# Tuning an antibody Fv against a UPF0122 protein

The binder covers a largely helical surface of the UPF0122 protein GX760_00130 from Erysipelothrix sp. One part of this surface presents aromatic and small nonpolar side chains, and the neighbouring part is rich in aspartate and glutamate. The structures and outcomes here are all model predictions, so experiments could tell a different story.

Target sequence: MLQNNTYFNNLLAWYGTLLTDKQAEIMQSYYEDDLSISEIADNNGVSRAAVHDTLKRAQDILEHYENTLKMVSKFEQRQKYYSKLMDLDIIEVSDIVKRLEEIE

Starting Fv: VH: QVQLLESGGGLVQPGGSLRLSCAASGFIFFKAIMSWVRQAPGKGLEWVSGIFDDGGNTYYADSVKGRFTISRDNSKNTLYLQMNSLRAEDTAVYYCARGRGYRRPPSALAYWGQGTLVTVSS VL: QSVLTQPPSASGTPGQRVTISCSGSSSNIGSSHVSWYQQLPGTAPKLLIYKNSIRKSGVPDRFSGSKSGTSASLAISGLQSEDEADYYCSAVDKSLNRHVFGGGTKLTVL

In silico complex, binder last:
């Protein structure tokens, strides 16, 4: 089943610093850099199976954080409301929305 | 697909000001570490300025410090470079670039825009 | 004047191997990863090599990078006419707390 690269890139943006450096590097190589598992294995001097296992563990960690904290889904919901507030075209409201986005 | 689109370049007199914009799409902009890099005509690349994801940590090349201000508007997915007290030697193509990954600082500049030309001439 | 030193030009004939050097110091190449950028005529730079030796997706395996001490090297084997470009090395300089670039090398394919 094809995993959405946008989905895992979003999880990496929110939670990637909570991964080990090795996990984050391999996830980034696969999802952002569009490298194959074979290329990642060669670059890291490990087997293809080790890369696959690292990807699966990192995916599970990221999904666990999102299932628990829901930071990505809540951010997307907040963006909808911020957009509606900005559409009011009221300077004071727009200034407050910008302050809210700064604490995100 | 990551896209970076610079705008705001043009002709300006010495001592003048100009604000560059870089519209970003295809990634979570407010988590990204962003830079401006310039290239004078026929010359090499010069890193100009960078900004961390929190917007509060900014850094500058000595050649522009005190004259240029990098900033970001995360609500508009836009990076800015305010250039004041412009000099002839600031004439260059200015590129918007995104760092690889989300670690501070990034070790490489993975994505680049097409550039916008700034000409400082009387 | 660039912080990292590259030869201003290099040349080779198709099929040859060429090497582009990049000299730095302990505060940049000696303590940080090196990246390399290719700039084709009239285009923006693009990332070619990162983390000293890792090719970005789509970069042919005839491009290779290495680092030793405070110096780095980009090698291009099996030189082709489309490799004619400017090449830049880069690293974070921990003393200056910023990215630094080499002066660039114009590669001519004869």
């Amino acid at each position: 089943m094809l995993q959405n690269n946008t989905y895992f890139n979003n999880l990496l943006a929110w939670y990637g610093t909570l991964l080990t450096d090795k996990q984050a590097e391999i996830m980034q190589s696969y999802y952002e850099d569009d490298l194959s598992i074979s290329e990642i294995a060669d670059n890291n001097g490990v087997s293809r199976a080790a890369v696959h296992d690292t990807l699966k563990r990192a995916q599970d960690i990221l999904e666990h954080y999102e299932n628990t904290l829901k930071m990505v889904s809540k951010f997307e919901q907040r963006q909808k409301y911020y957009s509606k507030l900005m559409d009011l075209d009221i300077i004071e409201v727009s200034d407050i929305v910008k302050r809210l986005e700064e604490i995100e | 697909q990551v896209q970076l689109l610079e705008s705001g370049g043009g002709l300006v007199q010495p001592g003048g000001s100009l604000r560059l914009s870089c519209a970003a799409s295809g990634f979570i902009f407010f988590k990204a570490i962003m830079s401006w890099v310039r290239q004078a005509p026929g010359k090499g690349l010069e890193w100009v300025s960078g900004i961390f994801d929190d917007g509060g940590n900014t850094y500058y090349a000595d050649s522009v410090k005190g004259r240029f201000t990098i900033s970001r508007d995360n609500s508009k997915n836009t990076l800015y470079l305010q250039m004041n007290s412009l000099r002839a030697e600031d004439t260059a193509v200015y590129y918007c670039a995104r760092g690889r990954g989300y670690r501070r600082p990034p070790s490489a500049l993975a994505y680049w825009g097409q550039g916008t030309l700034v000409t400082v001439s009387s | 004047q660039s912080v990292l030193t590259q030869p201003p030009s290099a040349s080779g004939t198709p099929g040859q191997r060429v090497t582009i050097s990049c000299s730095g110091s302990s505060s940049n190449i000696g303590s940080s990863h090196v990246s390399w950028y290719q700039q084709l005529p009239g285009t923006a730079p693009k990332l070619l090599i990162y983390k000293n030796s890792i090719r970005k997706s789509g970069v042919p395996d005839r491009f290779s990078g290495s680092k030793s001490g405070t110096s780095a090297s980009l090698a291009i084997s099996g030189l082709q006419s489309e490799d004619e470009a400017d090449y830049y090395c880069s690293a974070v300089d921990k003393s200056l707390n910023r990215h630094v670039f080499g002066g660039g090398t114009k590669l001519t394919v004869l």

Numbering runs sequentially along each chain, without an antibody numbering scheme.

At the start, heavy-chain Ile28, Phe30 and Lys31 of CDR-H1 cover target Asn10, Ala13, Trp14 and Phe75. In CDR-H3, heavy-chain Arg98 forms a salt bridge with target Glu32, Arg100 with Glu25 and Asp33, and Arg103 with Asp21. Light-chain Tyr50 hydrogen-bonds to target Asp33, and light-chain Lys51 pairs with target Glu25.

Each mutant is built on, and compared with, the best design so far, called the incumbent.

## Heavy-chain phenylalanine 30 to histidine

With phenylalanine 30 to histidine in CDR-H1, the modelled interface is essentially unchanged. Histidine rests against target Trp14 and Phe75 just as phenylalanine does, so a smaller, more polar ring seems able to do the same job. The starting design remains the incumbent.

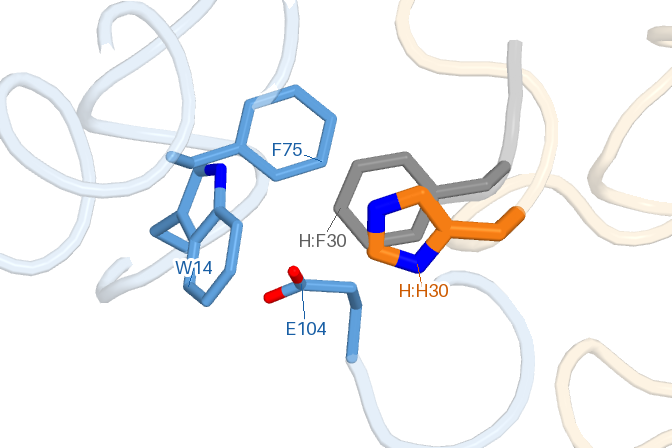
Heavy-chain phenylalanine 30 to histidine beside target Trp14, Phe75 and Glu104, with the old side chain gray, the new one orange and target residues blue. Throughout, dashed lines are the polar contacts of just the one model drawn; only those that persist from model to model count as bonds in the text.

## Heavy-chain phenylalanine 30 to leucine and light-chain lysine 56 to glycine

Combining heavy-chain phenylalanine 30 to leucine with light-chain lysine 56 to glycine gives a draw in silico. Leucine keeps target Phi75's ring as a partner but loses Trp14, while glycine gives up the lysine's glancing contact with target Leu35.

Target Asn43 trades packing with light-chain Ile54 for a hydrogen bond to the backbone of light-chain Arg55, and heavy-chain Arg100 gains a bond to target Ser29. Small gains and losses may be cancelling. Neither replacement is kept.

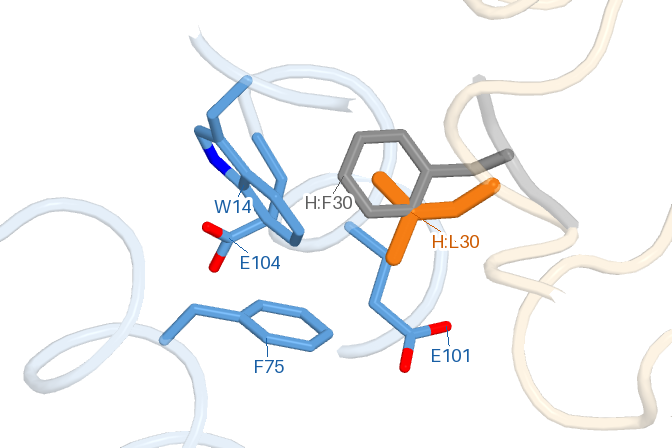
Heavy-chain phenylalanine 30 to leucine, with target Trp14, Phe75, Glu101 and Glu104.

## Heavy-chain isoleucine 28 to glutamine and phenylalanine 30 to tryptophan

The mutant carrying isoleucine 28 to glutamine and phenylalanine 30 to tryptophan performs about as well as the incumbent in silico. Glutamine preserves the packing against target Asn10 and Ala13, and its amide adds a hydrogen bond to Asn10. Tryptophan stays on target Phe75 but exchanges Trp14 for Glu104.

CDR-H1 appears accommodating, although an extra hydrogen bond and a larger ring together bring no net benefit. The incumbent stays.

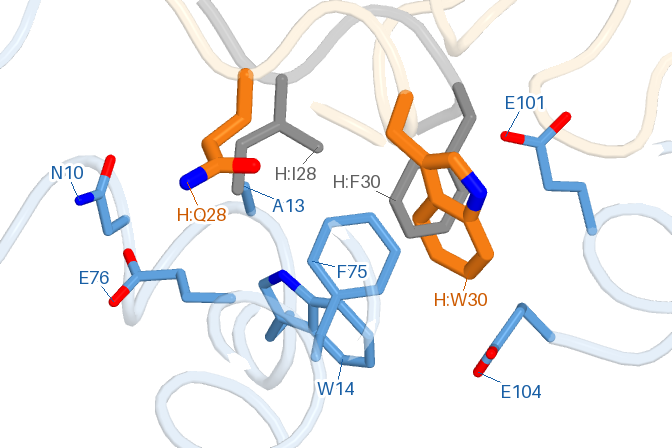
Heavy-chain isoleucine 28 to glutamine and phenylalanine 30 to tryptophan, with target residues including Asn10, Ala13, Trp14, Phe75 and Glu104.

## Heavy-chain phenylalanine 30 to isoleucine and alanine 110 to lysine

When phenylalanine 30 to isoleucine is paired with alanine 110 to lysine, the modelled interface improves. Isoleucine retains target Trp14 and Phe75 and also touches Glu104. In CDR-H3, where alanine has no lasting contact, lysine forms a salt bridge with target Asp33 and a hydrogen bond to the backbone of Glu32.

Target Glu32 also gains hydrogen bonds from heavy-chain Tyr111 and the backbone of heavy-chain Gly101, and an unfavorable approach between heavy-chain Asp73 and target Glu101 disappears. A long, positive side chain is a natural match for two adjacent acids, but this mutant cannot divide the credit between its replacements. Both enter the new incumbent.

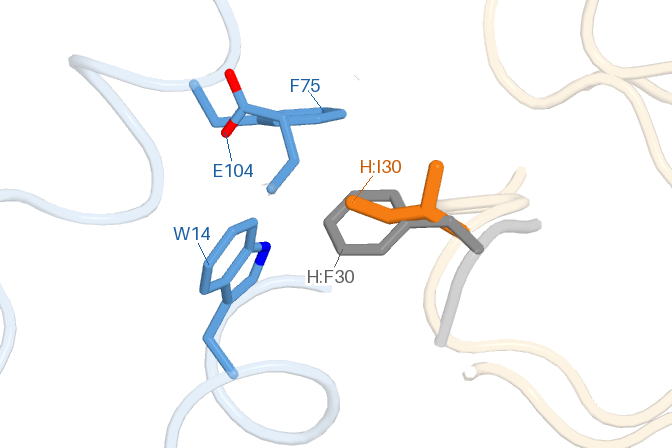
Heavy-chain phenylalanine 30 to isoleucine, with target Trp14, Phe75 and Glu104.

## Heavy-chain alanine 108 to proline

Alanine 108 to proline outperforms the incumbent in silico. Neither residue makes a stable contact with the target from this CDR-H3 position, and the one addition is that heavy-chain Arg100 now packs against target Asp33, already its salt-bridge partner. Proline restricts backbone motion, so it may help hold the loop in a suitable shape. It is carried forward.

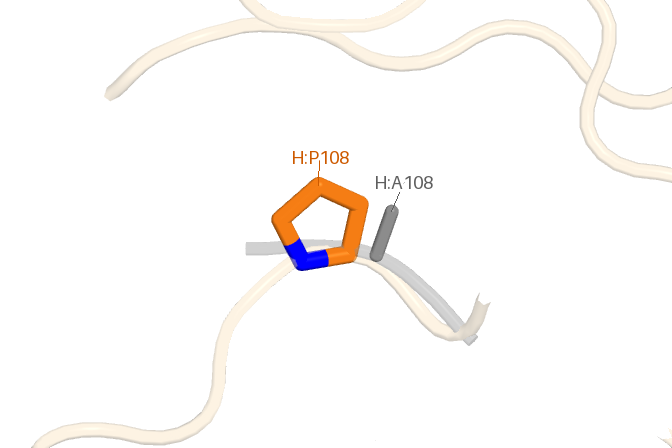
Heavy-chain alanine 108 to proline, with no target residue near enough to draw.

## Heavy-chain lysine 110 to glutamate

The modelled interface deteriorates sharply with lysine 110 to glutamate. The lysine's salt bridge and hydrogen bond vanish, and a negative charge now sits beside target Glu32 and Asp33. Heavy-chain Gly101 and Tyr111 also lose their bonds to Glu32, and Arg100 stops packing against Asp33.

A few contacts appear elsewhere, including a bond from light-chain Tyr50 to target Glu25, but repulsion from the acidic pair probably outweighs them. Lysine stays.

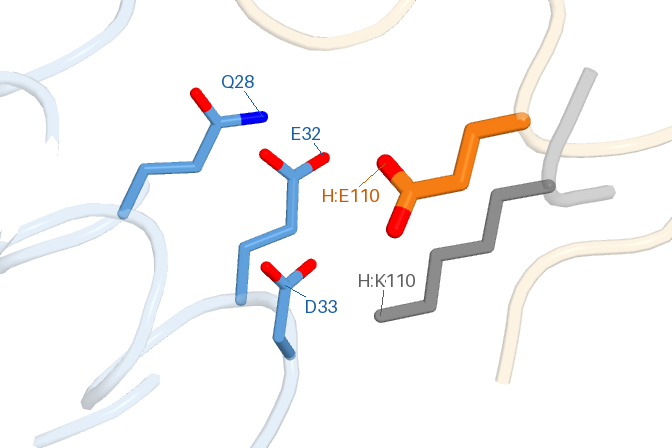
Heavy-chain lysine 110 to glutamate, with target Gln28, Glu32 and Asp33.

## Heavy-chain lysine 110 to leucine

Lysine 110 to leucine underperforms in silico, though less severely than glutamate. Leucine lies against target Glu32 but can supply neither of the lysine's polar interactions. Heavy-chain Tyr111 loses its packing on Glu32 and moves its hydrogen bond from that residue's side chain to its backbone.

The order of positive, then neutral, then negative suggests that charge matters more here than filling space. The incumbent keeps its lysine.

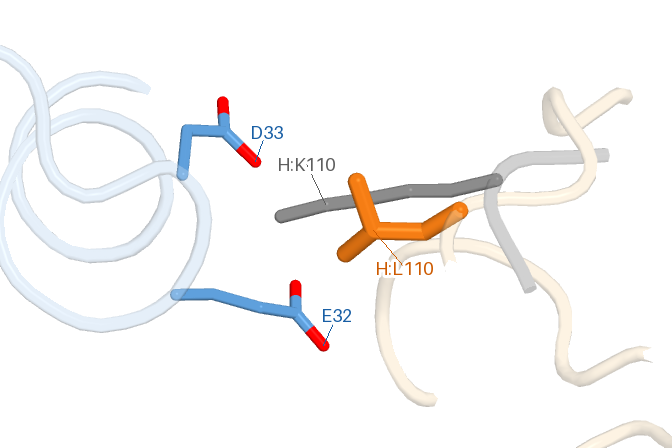
Heavy-chain lysine 110 to leucine, with target Glu32 and Asp33.

## Heavy-chain glycine 101 to tyrosine and light-chain serine 57 to histidine

Together, heavy-chain glycine 101 to tyrosine and light-chain serine 57 to histidine underperform by a wide margin in silico. The binder shifts on the target. Tyrosine packs against target Ala24, and the glycine's backbone bond to Glu32 is gone. In CDR-L2, histidine gives up the serine's contacts with target Asp34, instead touching Leu35 and hydrogen-bonding to Asn43.

Heavy-chain Arg103 loses its salt bridge to target Asp21, and Lys110 its bond to the Glu32 backbone. New contacts, such as a bond from heavy-chain Tyr102 to Glu32, do not appear to compensate. Either larger side chain could cause the shift, and both are dropped.

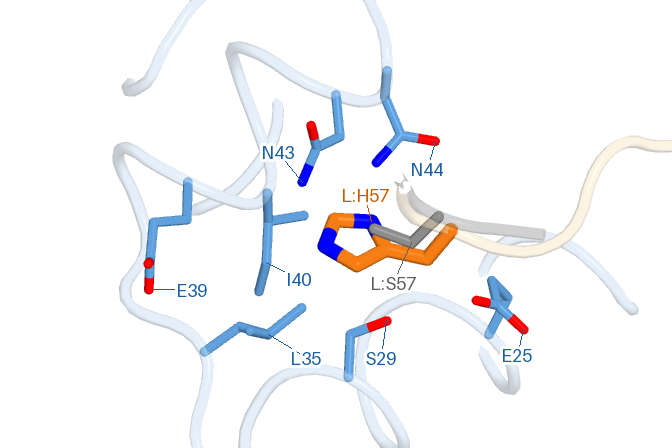
Light-chain serine 57 to histidine, with the old binder laid onto the new pose and target residues including Leu35, Glu39, Ile40 and Asn43.

## Heavy-chain glycine 56 to serine

Glycine 56 to serine leaves the modelled interface about where it was. This CDR-H2 position has no steady target contact with either residue, so the added hydroxyl presumably has nothing to engage. The incumbent is unchanged.

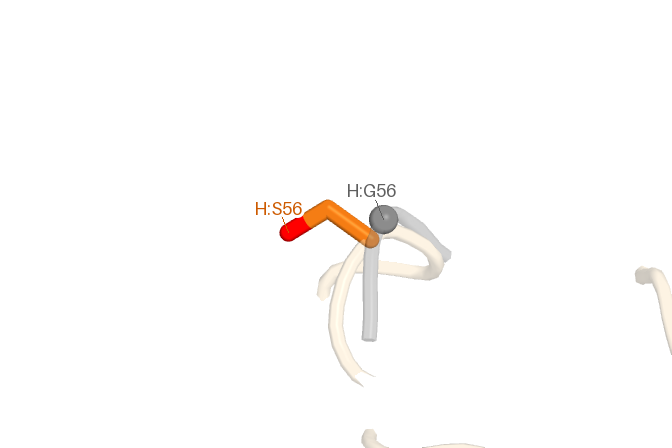
Heavy-chain glycine 56 to serine, with no target residue within drawing range.

## Heavy-chain glycine 101 to leucine

With glycine 101 to leucine, the modelled interface deteriorates badly. The backbone bond to target Glu32 is lost, and leucine only grazes Gln28 and Glu32. Heavy-chain Tyr111 loses its own bond to Glu32, Arg100 packs against Gln28 instead of Asp33, and Asp73 again approaches the like-charged target Glu101.

Glycine may permit a close approach or a backbone conformation that a side chain prevents. It stays in place.

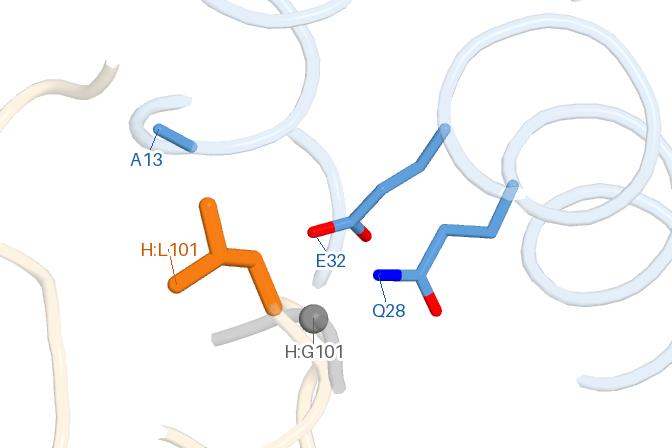
Heavy-chain glycine 101 to leucine, with target Ala13, Gln28 and Glu32.

## Heavy-chain arginine 100 to lysine

Arginine 100 to lysine falls far below the incumbent in silico. The arginine bridges target Glu25 and Asp33, whereas the mutant cannot be placed on the target reliably, so its contacts are unknown.

The charge is the same, which points to geometry. Arginine's broad guanidinium group can engage two carboxylates at once, something lysine's single amino group probably cannot reproduce here. Arginine is retained.

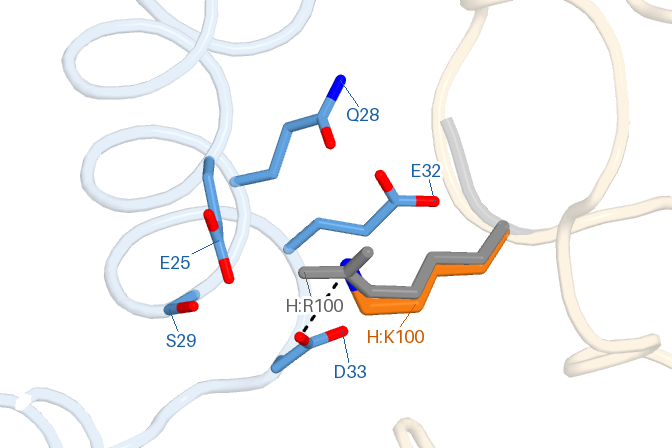
Heavy-chain arginine 100 to lysine, with target Glu25, Gln28, Ser29, Glu32 and Asp33.

## Heavy-chain glycine 99 to lysine

The modelled interface improves with glycine 99 to lysine. Contacts do not explain this, since neither residue steadily touches the target. Extra positive charge near an acidic surface could help, as could a less flexible CDR-H3 backbone. This mutant becomes the incumbent.

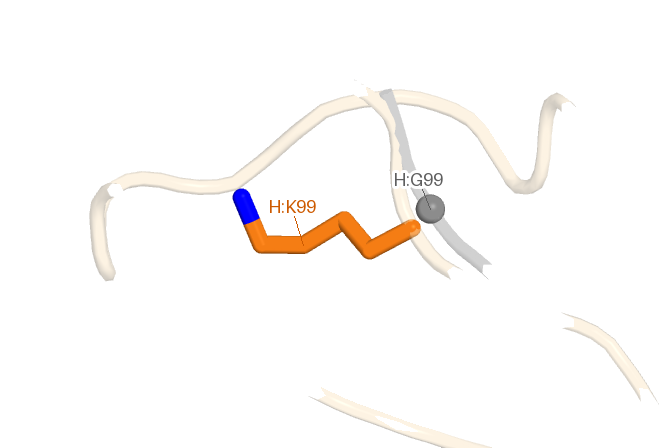
Heavy-chain glycine 99 to lysine, with no target residue close enough to show.

## Heavy-chain proline 106 to asparagine

Proline 106 to asparagine outperforms the incumbent in silico. This CDR-H3 position stays clear of the target, but heavy-chain Arg103 rearranges. It gives up target Asp21, Ala24 and the Gly16 backbone, and bonds to the Trp14 backbone instead. In the heavy-chain framework, Asp73 now packs against target Lys98, and Asn74 against target Glu101.

Removing proline may let the loop settle differently, and the Asp21 salt bridge appears dispensable. Asparagine is carried forward.

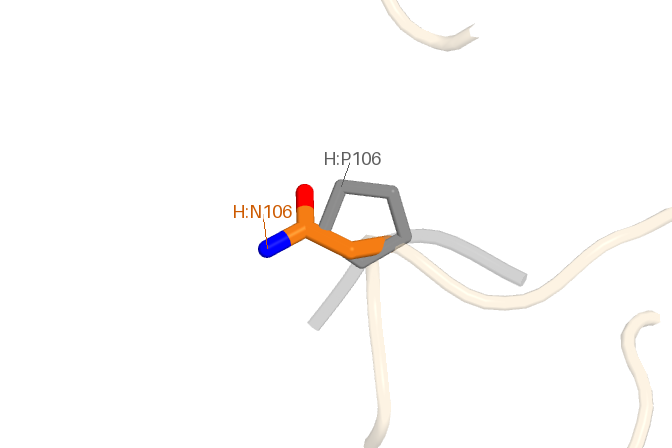
Heavy-chain proline 106 to asparagine, with no target residue near enough to appear.

## Heavy-chain arginine 104 to tyrosine

Arginine 104 to tyrosine makes no appreciable difference in silico. Both residues hydrogen-bond to the backbone of target Gly16. Tyrosine adds packing against target Thr17 and loses the bond to Gln28, which heavy-chain Arg100 takes over. This CDR-H3 position apparently does not need a charge, though the incumbent keeps its arginine.

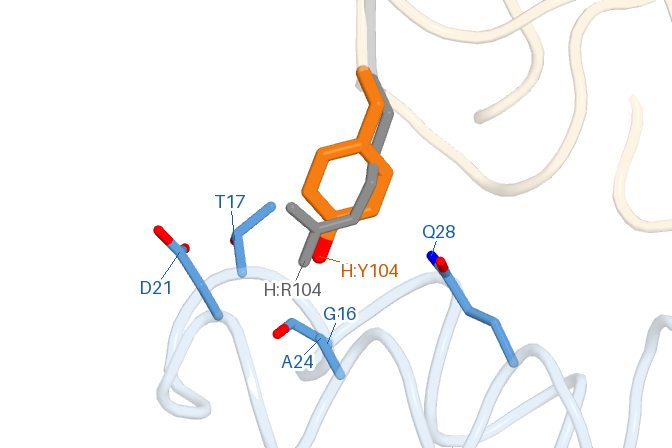
Heavy-chain arginine 104 to tyrosine, with target Gly16, Thr17, Asp21, Ala24 and Gln28.

## Heavy-chain glycine 101 to serine

Glycine 101 to serine causes a large deterioration in the modelled interface. Serine hydrogen-bonds to target Gln28, but the backbone bond to Glu32 is lost. Heavy-chain Arg104 trades Gln28 for a salt bridge with Asp21, and Arg100 no longer packs against Asp33.

Since small, polar serine and large, nonpolar leucine both do poorly, the likely requirement is to have no side chain at all. Glycine remains.

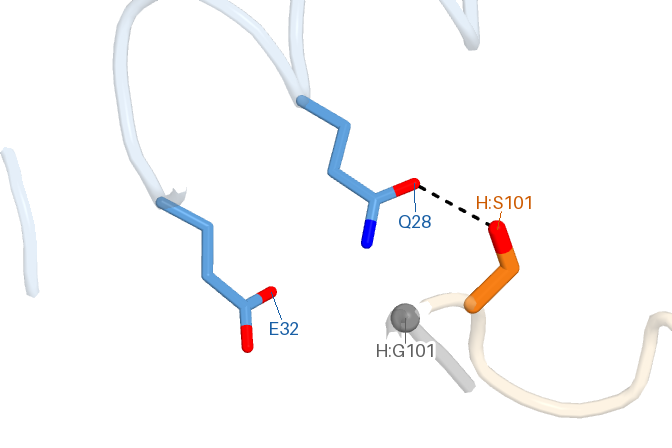
Heavy-chain glycine 101 to serine, with target Gln28 and Glu32.

## Heavy-chain tyrosine 111 to asparagine

The tyrosine 111 to asparagine mutant underperforms in silico. Tyrosine both packs against target Glu32 and hydrogen-bonds to it, while asparagine, probably too short, makes no lasting contact. Heavy-chain Lys110 gains a salt bridge to Glu32 and Ile30 packs against target Trp14, without making up the loss. Tyrosine is kept.

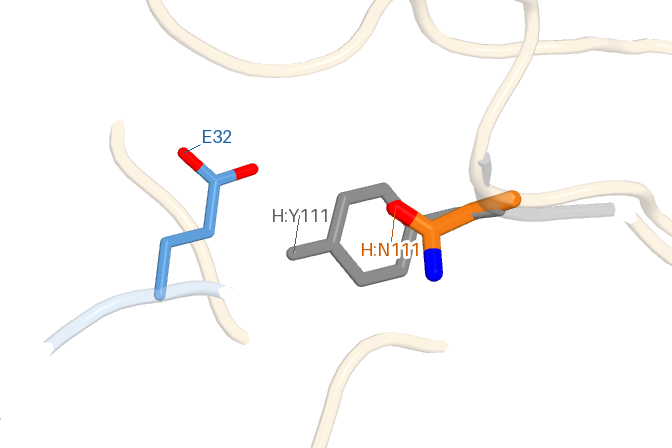
Heavy-chain tyrosine 111 to asparagine, with target Glu32.

## The resulting design

The best design carries five heavy-chain replacements: phenylalanine 30 to isoleucine, glycine 99 to lysine, proline 106 to asparagine, alanine 108 to proline and alanine 110 to lysine. It far outperforms the starting Fv in silico, and its interface is predicted with confidence.

Final Fv: VH: QVQLLESGGGLVQPGGSLRLSCAASGFIFIKAIMSWVRQAPGKGLEWVSGIFDDGGNTYYADSVKGRFTISRDNSKNTLYLQMNSLRAEDTAVYYCARKRGYRRPNSPLKYWGQGTLVTVSS VL: QSVLTQPPSASGTPGQRVTISCSGSSSNIGSSHVSWYQQLPGTAPKLLIYKNSIRKSGVPDRFSGSKSGTSASLAISGLQSEDEADYYCSAVDKSLNRHVFGGGTKLTVL

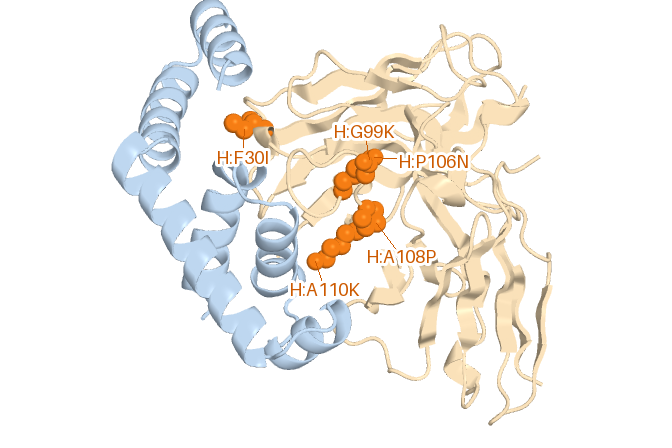
The whole final complex, with the target pale blue, the binder pale orange and side chains that differ from the start as orange spheres.

## What this target wants from a binder

The predictions favor a positively charged CDR-H3 fitted around target Glu25, Glu32 and Asp33. On the heavy chain, that means arginine at 100 to span Glu25 and Asp33, glycine at 101 to bring the backbone to Glu32, lysine at 110 for Asp33 and the Glu32 backbone, and tyrosine at 111 for Glu32. Heavy-chain Arg98 and light-chain Tyr50 and Lys51 also engage these acids, though their importance is untested.

Away from direct contact, the models prefer heavy-chain Lys99, Asn106 and Pro108, possibly through loop shape or overall charge. Heavy-chain position 30 appears to accept various rings and branched side chains against target Phe75, and position 104 takes arginine or tyrosine beside the target Gly16 backbone.

The heavy-chain changes the predictions disfavor are an acidic or nonpolar residue at 110, a side chain at 101, lysine at 100 and a short amide at 111. New contacts elsewhere do not rescue mutants that disrupt these positions.